Biochemist: The target is a bacterial DsrE family protein, and the binder is a nanobody.

The target sequence: MRHLSPLIALALLAPAAGAQQRSQSGPIIHSTGAVYALPSPDFETARDQEYKVAFEIGSASPSPDRLNVSLNTVARYLNMHAQAGVPTDQIHAAVVVHGTAGWEMLDDDAYRERPGVENPNSELIRELVASGAQVILCGQTAAGRGIPTDRLADGVQLSLSAMTAFLVLQEEGYRVNPW

The starting nanobody: EVQLVESGGGLVQPGGSLRLSCAASGRISSFVTIAWYRQAPGKGRELVAGILSNGFKNYADSVKGRFTISRDNAKNTLYLQMNSLRPEDTAVYYCVAAYEYNRGRKFGDEDAMDYWGQGTLVTVSS

A model of the two together, with the target as the first chain:
């Protein structure tokens, strides 16, 4: 018994089956950072503009084996502007890490010593560094928490403090967004 | 194809200084890693100093405070300023680069380097 009318079947196919776009990673960050395509936003994305954003990350992931979603937000920022047609050499990111997130800046060997698992953020940190992003650990956090600064992931830079890092980045034209 | 050409090697007395240069045929700012390796007679290759694409510089412990790595993107050139040279710094110095991130490999891994120069000899005479 096909009790469904052709109109009901068409409505089910049109809105439910094919309505939602899949998010896509890349072209800058591949391991994560998936974003949806928005080909014609009314608030235009200027493609001839320099984009420079400094992110603040103060809290570790709730689970030691899970990616920090705030780092994923940085990956999404890079990917979404590239996918929107901004030249990659005009897209800049900095990440200033403090608080409990500081432990997530360790290399895999050092990180494993506490929770017994590899650092779930290692691949993303390497991709961020490879993209030219500044990944900066607050030196006050490292000192105060006993984070071994000679065992940080490659390319993570130590600053005097998170406050210092933000001041320096803003002098270089980075905007600070509340994300 | 990228070519890396080292220059500036030579004979120097202990305590002296040398500046190595590496001219690249590709854009130096596009490298994920650009670095100096060295190989002393009868020894393996070791990383001396490197620059990552975000500007982070790392040094072997044996050269910290004595060697300074730098790059000039406009001139497409990598430098190694070597001060307070010691006889144990005697080696062939190689300019090396990686263009792409190698998933699953650490920065500075010898096997992750895509291009190697022919090397320049530094001799620190006793």
């Amino acid at each position: 018994m096909r009790h469904l009318s052709p109109l009901i079947a068409l409505a089910l196919l049109a809105p439910a089956a094919g309505a939602q776009q899949r998010s896509q990673s890349g072209p800058i960050i591949h391991s994560t950072g998936a974003v949806y395509a928005l080909p014609s936003p009314d608030f235009e994305t200027a493609r001839d503009q320099e984009y420079k954003v400094a992110f603040e990350i103060g809290s570790a992931s709730p689970s030691p084996d899970r990616l920090n979603v705030s780092l994923n937000t940085v990956a999404r920022y890079l990917n979404m502007h590239a996918q929107a047609g901004v030249p990659t050499d005009q897209i800049h990111a900095a990440v200033v890490v403090h608080g409990t997130a500081g432990w997530e800046m360790l290399d895999d060997d050092a990180y494993r010593e506490r929770p017994g698992v590899e650092n779930p953020n290692s691949e993303l940190i390497r991709e961020l560094v490879a993209s030219g992003a500044q990944v900066i650990l607050c030196g006050q956090t490292a000192a105060g928490r006993g984070i071994p600064t000679d065992r940080l992931a490659d390319g993570v830079q130590l600053s005097l403090s998170a406050m210092t890092a933000f001041l320096v980045l803003q002098e270089e034209g980075y905007r600070v967004n509340p994300w | 194809e990228v070519q890396l050409v080292e220059s500036g090697g030579g004979l120097v007395q202990p305590g002296g200084s040398l500046r190595l240069s590496c001219a690249a045929s590709g854009r130096i700012s596009s490298f994920v890693t650009i670095a100096w390796y060295r190989q002393a007679p009868g020894k393996g290759r070791e990383l001396v100093a490197g620059i990552l694409s975000n500007g982070f510089k790392n040094y072997a412990d044996s050269v910290k405070g004595r060697f300074t790595i730098s790059r000039d993107n406009a001139k497409n050139t990598l430098y190694l300023q070597m001060n307070s040279l010691r006889p144990e710094d005697t080696a062939v110095y190689y300019c090396v680069a990686a263009y792409e991130y190698n998933r699953g490999r650490k920065f500075g891994d010898e096997d992750a380097m895509d291009y190697w120069g022919q090397g320049t000899l530094v001799t620190v005479s006793s």

Where is the site?

Structural biologist: It spans a target helix, from Glu123 to Ser131, the following loop and strand through Val135, and a second stretch from Asp154 to Gln157. Target His30 and Ser31 also lie there. Numbering is sequential along each chain, with no antibody scheme. All structures and binding outcomes in this ranked series of variants are computed, not measured. Each round edits the best design so far, the baseline.

Biochemist: What does p.Arg103Tyr, in CDR3, do?

Structural biologist: It is predicted to weaken binding, so the baseline stays. Arg103 forms a salt bridge with target Glu123. A rigid aromatic ring may suit that spot less than a flexible polar chain, but the variant cannot be placed reliably.

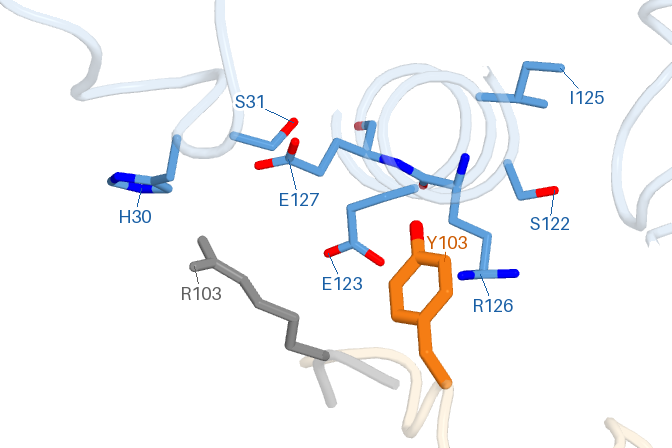
The p.Arg103Tyr edit overlaid on the baseline pose, with the old side chain gray, the new one orange, and target residues including Glu123, Arg126 and Glu127 blue. These views use one predicted model apiece and draw its polar contacts as dashes; some don't hold up in repeat predictions, and the text doesn't count them.

Biochemist: And p.Phe107Val, in the same loop?

Structural biologist: That variant is predicted to bind far more weakly. Phe107 lies against target Arg126, Val129, Ala130 and Asp154. Valine is probably too short to cover this patch, though no dependable pose emerges.

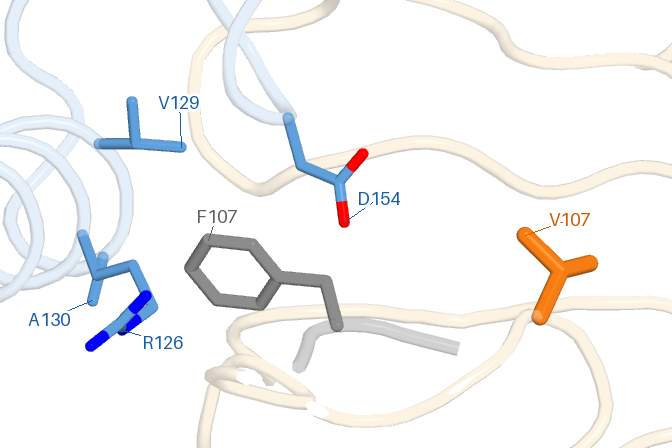
The p.Phe107Val edit overlaid near target Arg126, Val129, Ala130 and Asp154.

Biochemist: What about its neighbour, with p.Gly108Phe?

Structural biologist: It is predicted to strengthen binding and enters the baseline. Neither residue touches the target consistently in this round, so contacts don't explain the gain. Replacing a flexible glycine might steady CDR3.

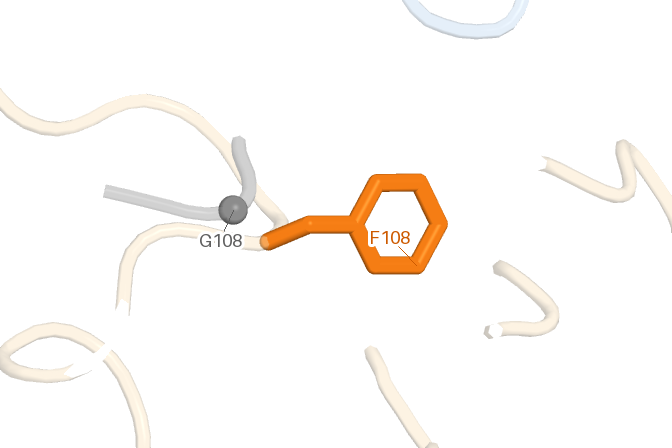
The p.Gly108Phe edit, with no target residue close enough to draw.

Biochemist: How does p.Asn54Ile, in CDR2, fare?

Structural biologist: It is predicted to destabilize the complex greatly. Asn54 rests against target Val129 and Gly132 and hydrogen-bonds to the backbone of Ala133 and Gly155, while its own backbone bonds to Gln134 and Gln157. The variant's placement is uncertain, but isoleucine has no amide to link those two target loops.

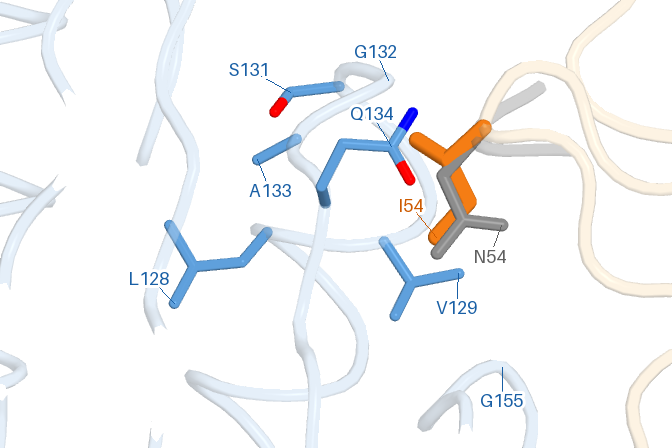
The p.Asn54Ile edit overlaid near target Gly132, Ala133, Gln134 and Gly155.

Biochemist: What happens with p.Phe107Tyr?

Structural biologist: Much weaker binding is predicted, so phenylalanine stays. Tyrosine adds only a hydroxyl, which may be hard to accommodate where the ring meets target Val129 and Ala130. Without a trustworthy pose, that remains an inference.

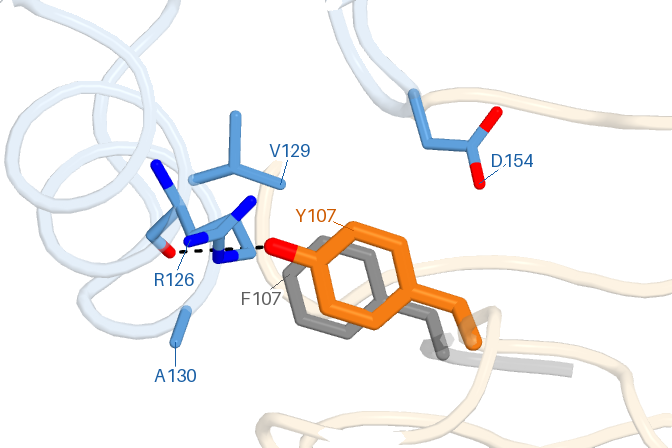
The p.Phe107Tyr edit beside target Arg126, Val129, Ala130 and Asp154.

Biochemist: And p.Asn58Lys, in CDR2?

Structural biologist: This variant is predicted to bind far more tightly and becomes the baseline. Asn58 has no lasting target contact, whereas the longer, positively charged lysine forms a salt bridge with target Asp154, the likely source of the gain. That aspartate also comes into contact with binder Phe56 and loses contact with binder Phe107.

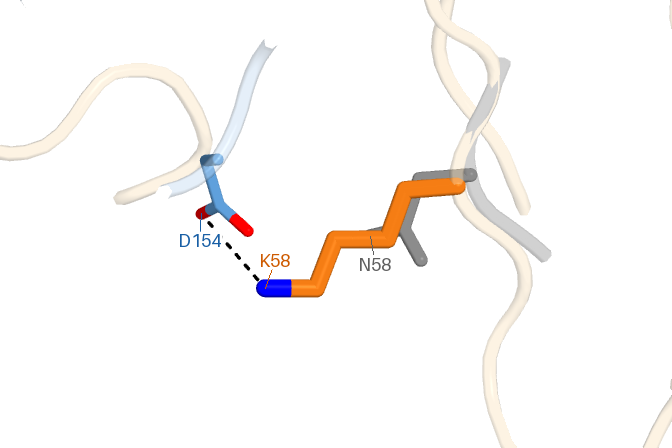
The p.Asn58Lys edit beside target Asp154.

Biochemist: What comes of p.Phe56Pro, also in CDR2?

Structural biologist: It is predicted to weaken binding sharply. Phe56 lies along target Asp154, Gly155, Val156 and Gln157, while proline reaches only Gly155 and Gln157. Binder Asn54 also loses its backbone bond to Gln157. Contacts regained by Asn54 with target Val129 and by binder Phe107 with Asp154 apparently cannot compensate.

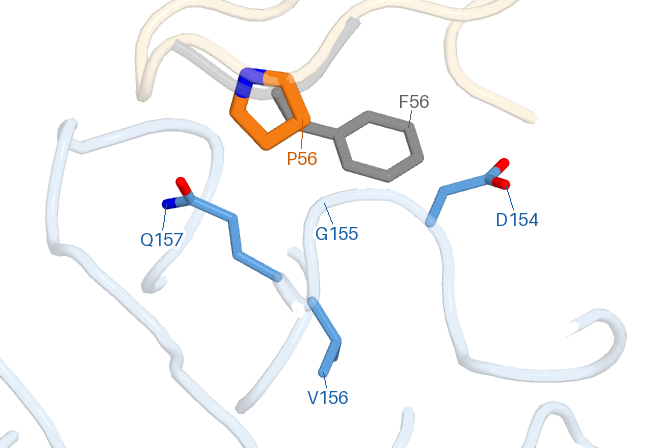
The p.Phe56Pro edit beside target Asp154 through Gln157.

Biochemist: What about p.Asn54Tyr, p.Gly55Gln and p.Arg103Tyr together?

Structural biologist: They are predicted to destabilize the complex severely, and no reliable pose results. They remove the amide that bonds to target Ala133 and Gly155 and the charge that pairs with target Glu123. Binder Gly55 has no steady contact, but may help CDR2 turn. This round cannot separate their effects.

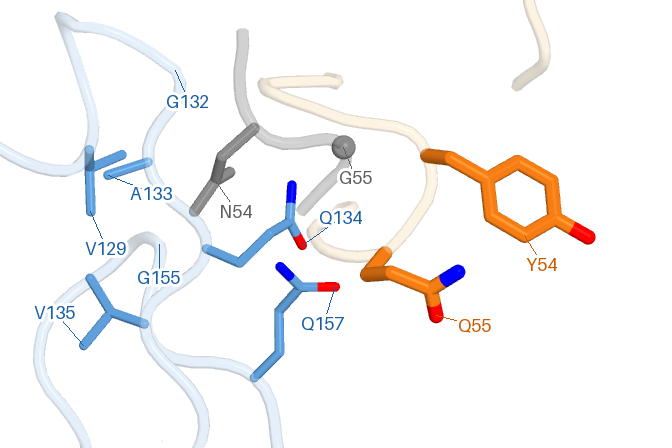
The p.Asn54Tyr and p.Gly55Gln edits overlaid near target Ala133, Gln134, Gly155 and Gln157.

Biochemist: And p.Arg27Asn with p.Asn54Asp and p.Phe56Tyr?

Structural biologist: That combination is predicted to bind much more weakly, with no clear placement. Arg27, in CDR1, has no regular target partner. Aspartate resembles asparagine in shape but cannot donate side-chain hydrogen bonds to the target backbone, and tyrosine adds a hydroxyl to the ring lying along target Asp154 to Gln157. Either could matter, but no edit is isolated.

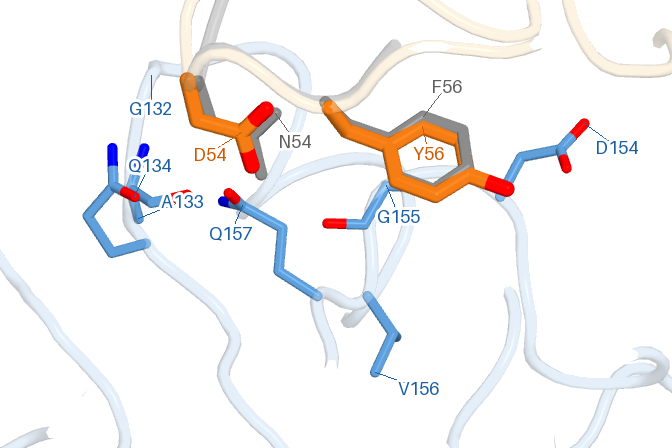
The p.Asn54Asp and p.Phe56Tyr edits overlaid near target Ala133, Gly155, Val156 and Gln157.

Biochemist: How does p.Phe107Tyr fare with binder Lys58 present?

Structural biologist: It is again predicted to weaken binding greatly. This time the ring is modelled against target Arg126, Val129 and Ala130, like phenylalanine, with added hydrogen bonds to the backbone of Arg126 and Ala130. Those contacts don't explain the loss. Perhaps stripping water from the hydroxyl costs more than the bonds repay.

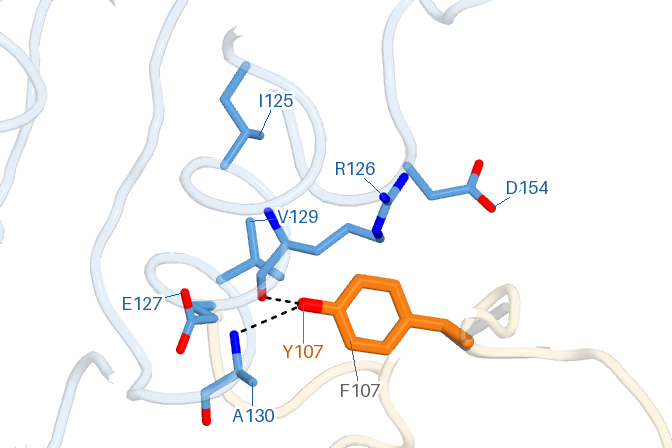
The p.Phe107Tyr edit among target residues including Arg126, Val129 and Ala130.

Biochemist: What of p.Val32Phe, p.Ser53Gly and p.Ala112Ser, one in each CDR?

Structural biologist: A far less stable complex is predicted. Position 32 touches target Ala130 either way, and position 112 has no steady contact, but glycine loses serine's hydrogen bonds to the backbone of target Val129 and Ala130. Binder Leu52 also parts from Val129, Asn54 loses its bond to target Gln157, and Tyr101 stops packing against target Glu123. Losing the serine is a plausible cause, though unproven.

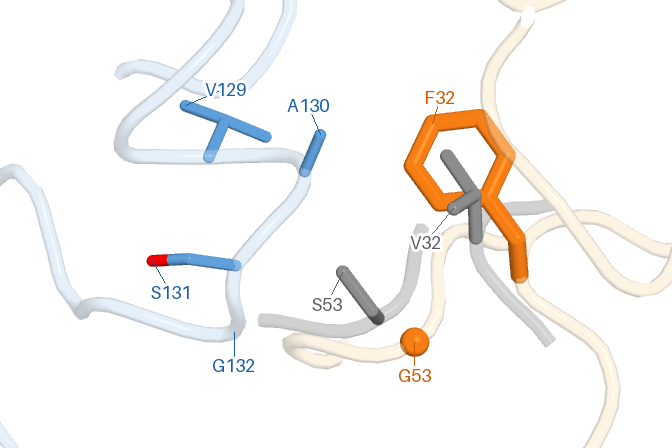
The p.Ser53Gly and p.Val32Phe edits beside target Val129 through Gly132.

Biochemist: And p.Asn54Ile on the current baseline?

Structural biologist: Once more it is predicted to bind far more weakly, without a credible pose. The Lys58 salt bridge apparently cannot make up for asparagine's bonds to target Ala133 and Gly155.

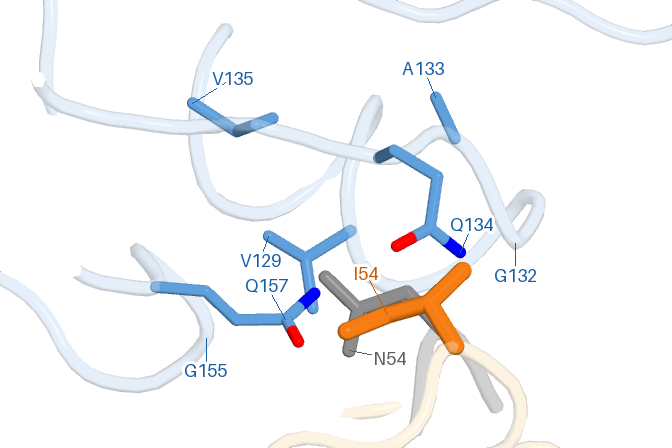
The p.Asn54Ile edit overlaid near target Ala133, Gln134, Gly155 and Gln157.

Biochemist: What does p.Phe56His do?

Structural biologist: It is predicted to weaken binding, and the baseline holds. Histidine still meets target Gly155 and Gln157 and adds a hydrogen bond to the Gly155 backbone, but gives up Asp154 and Val156. Binder Phe107 regains Asp154, while Asn54 loses its bond to Gln157. Broad nonpolar coverage seems worth more here than the new bond.

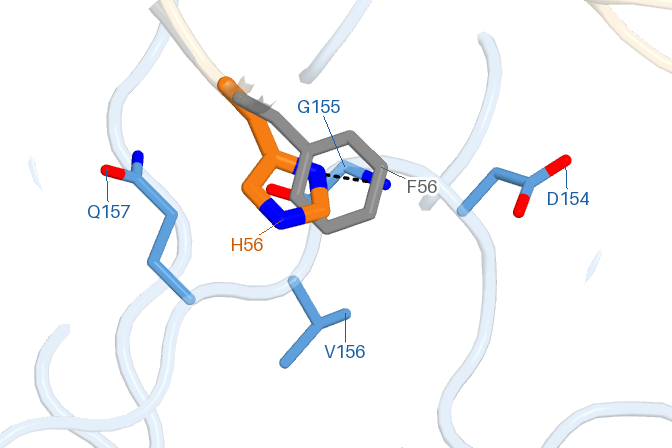
The p.Phe56His edit beside target Asp154 through Gln157.

Biochemist: And p.Phe107Thr?

Structural biologist: It is predicted to destabilize the complex substantially. Where phenylalanine covers target Arg126, Val129 and Ala130, threonine only grazes Arg126 and Asp154. Binder Leu52 and Ser53 pick up some packing, but Asn54 loses its bond to target Gln157. As with valine, the side chain is probably too small.

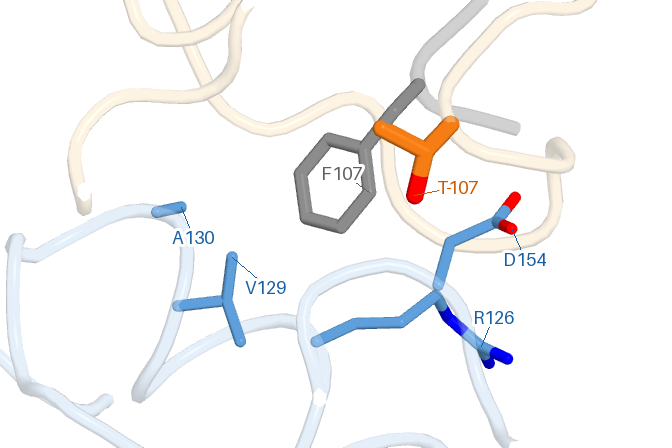
The p.Phe107Thr edit beside target Arg126, Val129, Ala130 and Asp154.

Biochemist: What about p.Tyr99Thr, p.Asn102Lys and p.Arg103Gln, all in CDR3?

Structural biologist: Together they are predicted to stabilize the complex, and all join the baseline. Positions 99 and 102 make no steady contact before or after. Gln103 gives up the salt bridge but stays against target Glu123, which gains a hydrogen bond from the backbone of binder Gly104. That may outweigh the losses, including Asn54's bond to target Gln157, but no single edit can be credited.

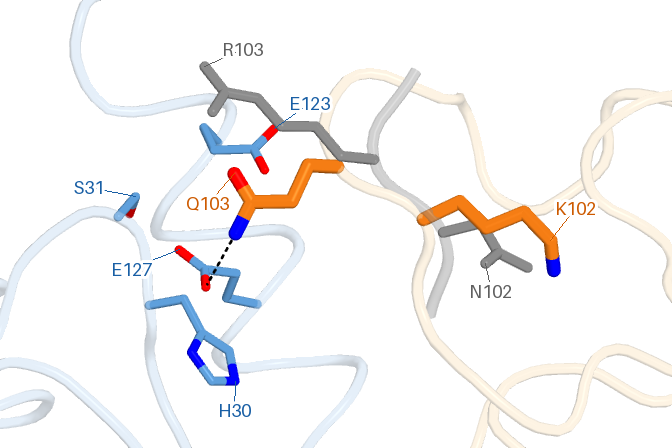
The p.Arg103Gln and p.Asn102Lys edits beside target His30, Ser31, Glu123 and Glu127.

Biochemist: How does p.Asn54Tyr fare alone?

Structural biologist: It is predicted to bind far more weakly, so asparagine stays. No pose is dependable, but the bulky ring probably cannot fit against target Gly132 and reproduce the bonds to Ala133 and Gly155.

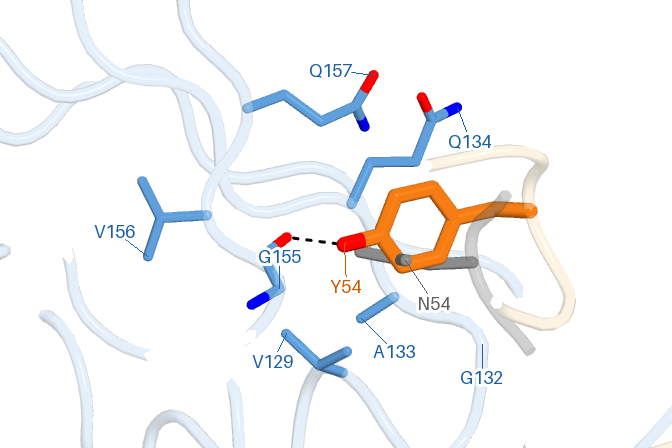
The p.Asn54Tyr edit overlaid near target Gly132, Ala133, Gln134 and Gly155.

Biochemist: Which design ranks highest?

Structural biologist: The one carrying p.Asn58Lys, p.Tyr99Thr, p.Asn102Lys, p.Arg103Gln and p.Gly108Phe. It is predicted to bind far more tightly than the start, through a confidently modelled interface in which Phe108 now touches target Asp154.

Its sequence: EVQLVESGGGLVQPGGSLRLSCAASGRISSFVTIAWYRQAPGKGRELVAGILSNGFKKYADSVKGRFTISRDNAKNTLYLQMNSLRPEDTAVYYCVAATEYKQGRKFFDEDAMDYWGQGTLVTVSS

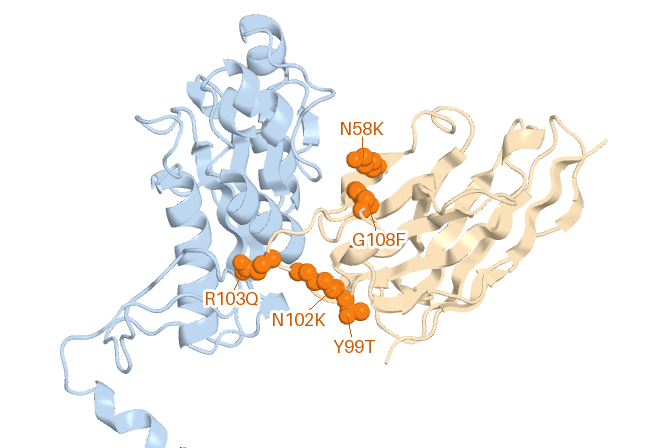
The whole final complex, with the target pale blue, the binder pale orange and side chains that differ from the start as orange spheres.

Biochemist: So what does this target want from a binder?

Structural biologist: The predictions favor compact polar side chains, Ser53 and Asn54, that hydrogen-bond to the target backbone. They favor phenylalanine at 56, along target Asp154 to Gln157, and at 107, against the helix, which binder Val32, Leu52 and Tyr101 also contact. A positive charge at 58 suits target Asp154, whereas position 103 can meet target Glu123 with a neutral glutamine, at least alongside its companion edits. They disfavor replacing Asn54, putting tyrosine at 103, and shrinking either key phenylalanine or making it more polar, even when that adds a hydrogen bond.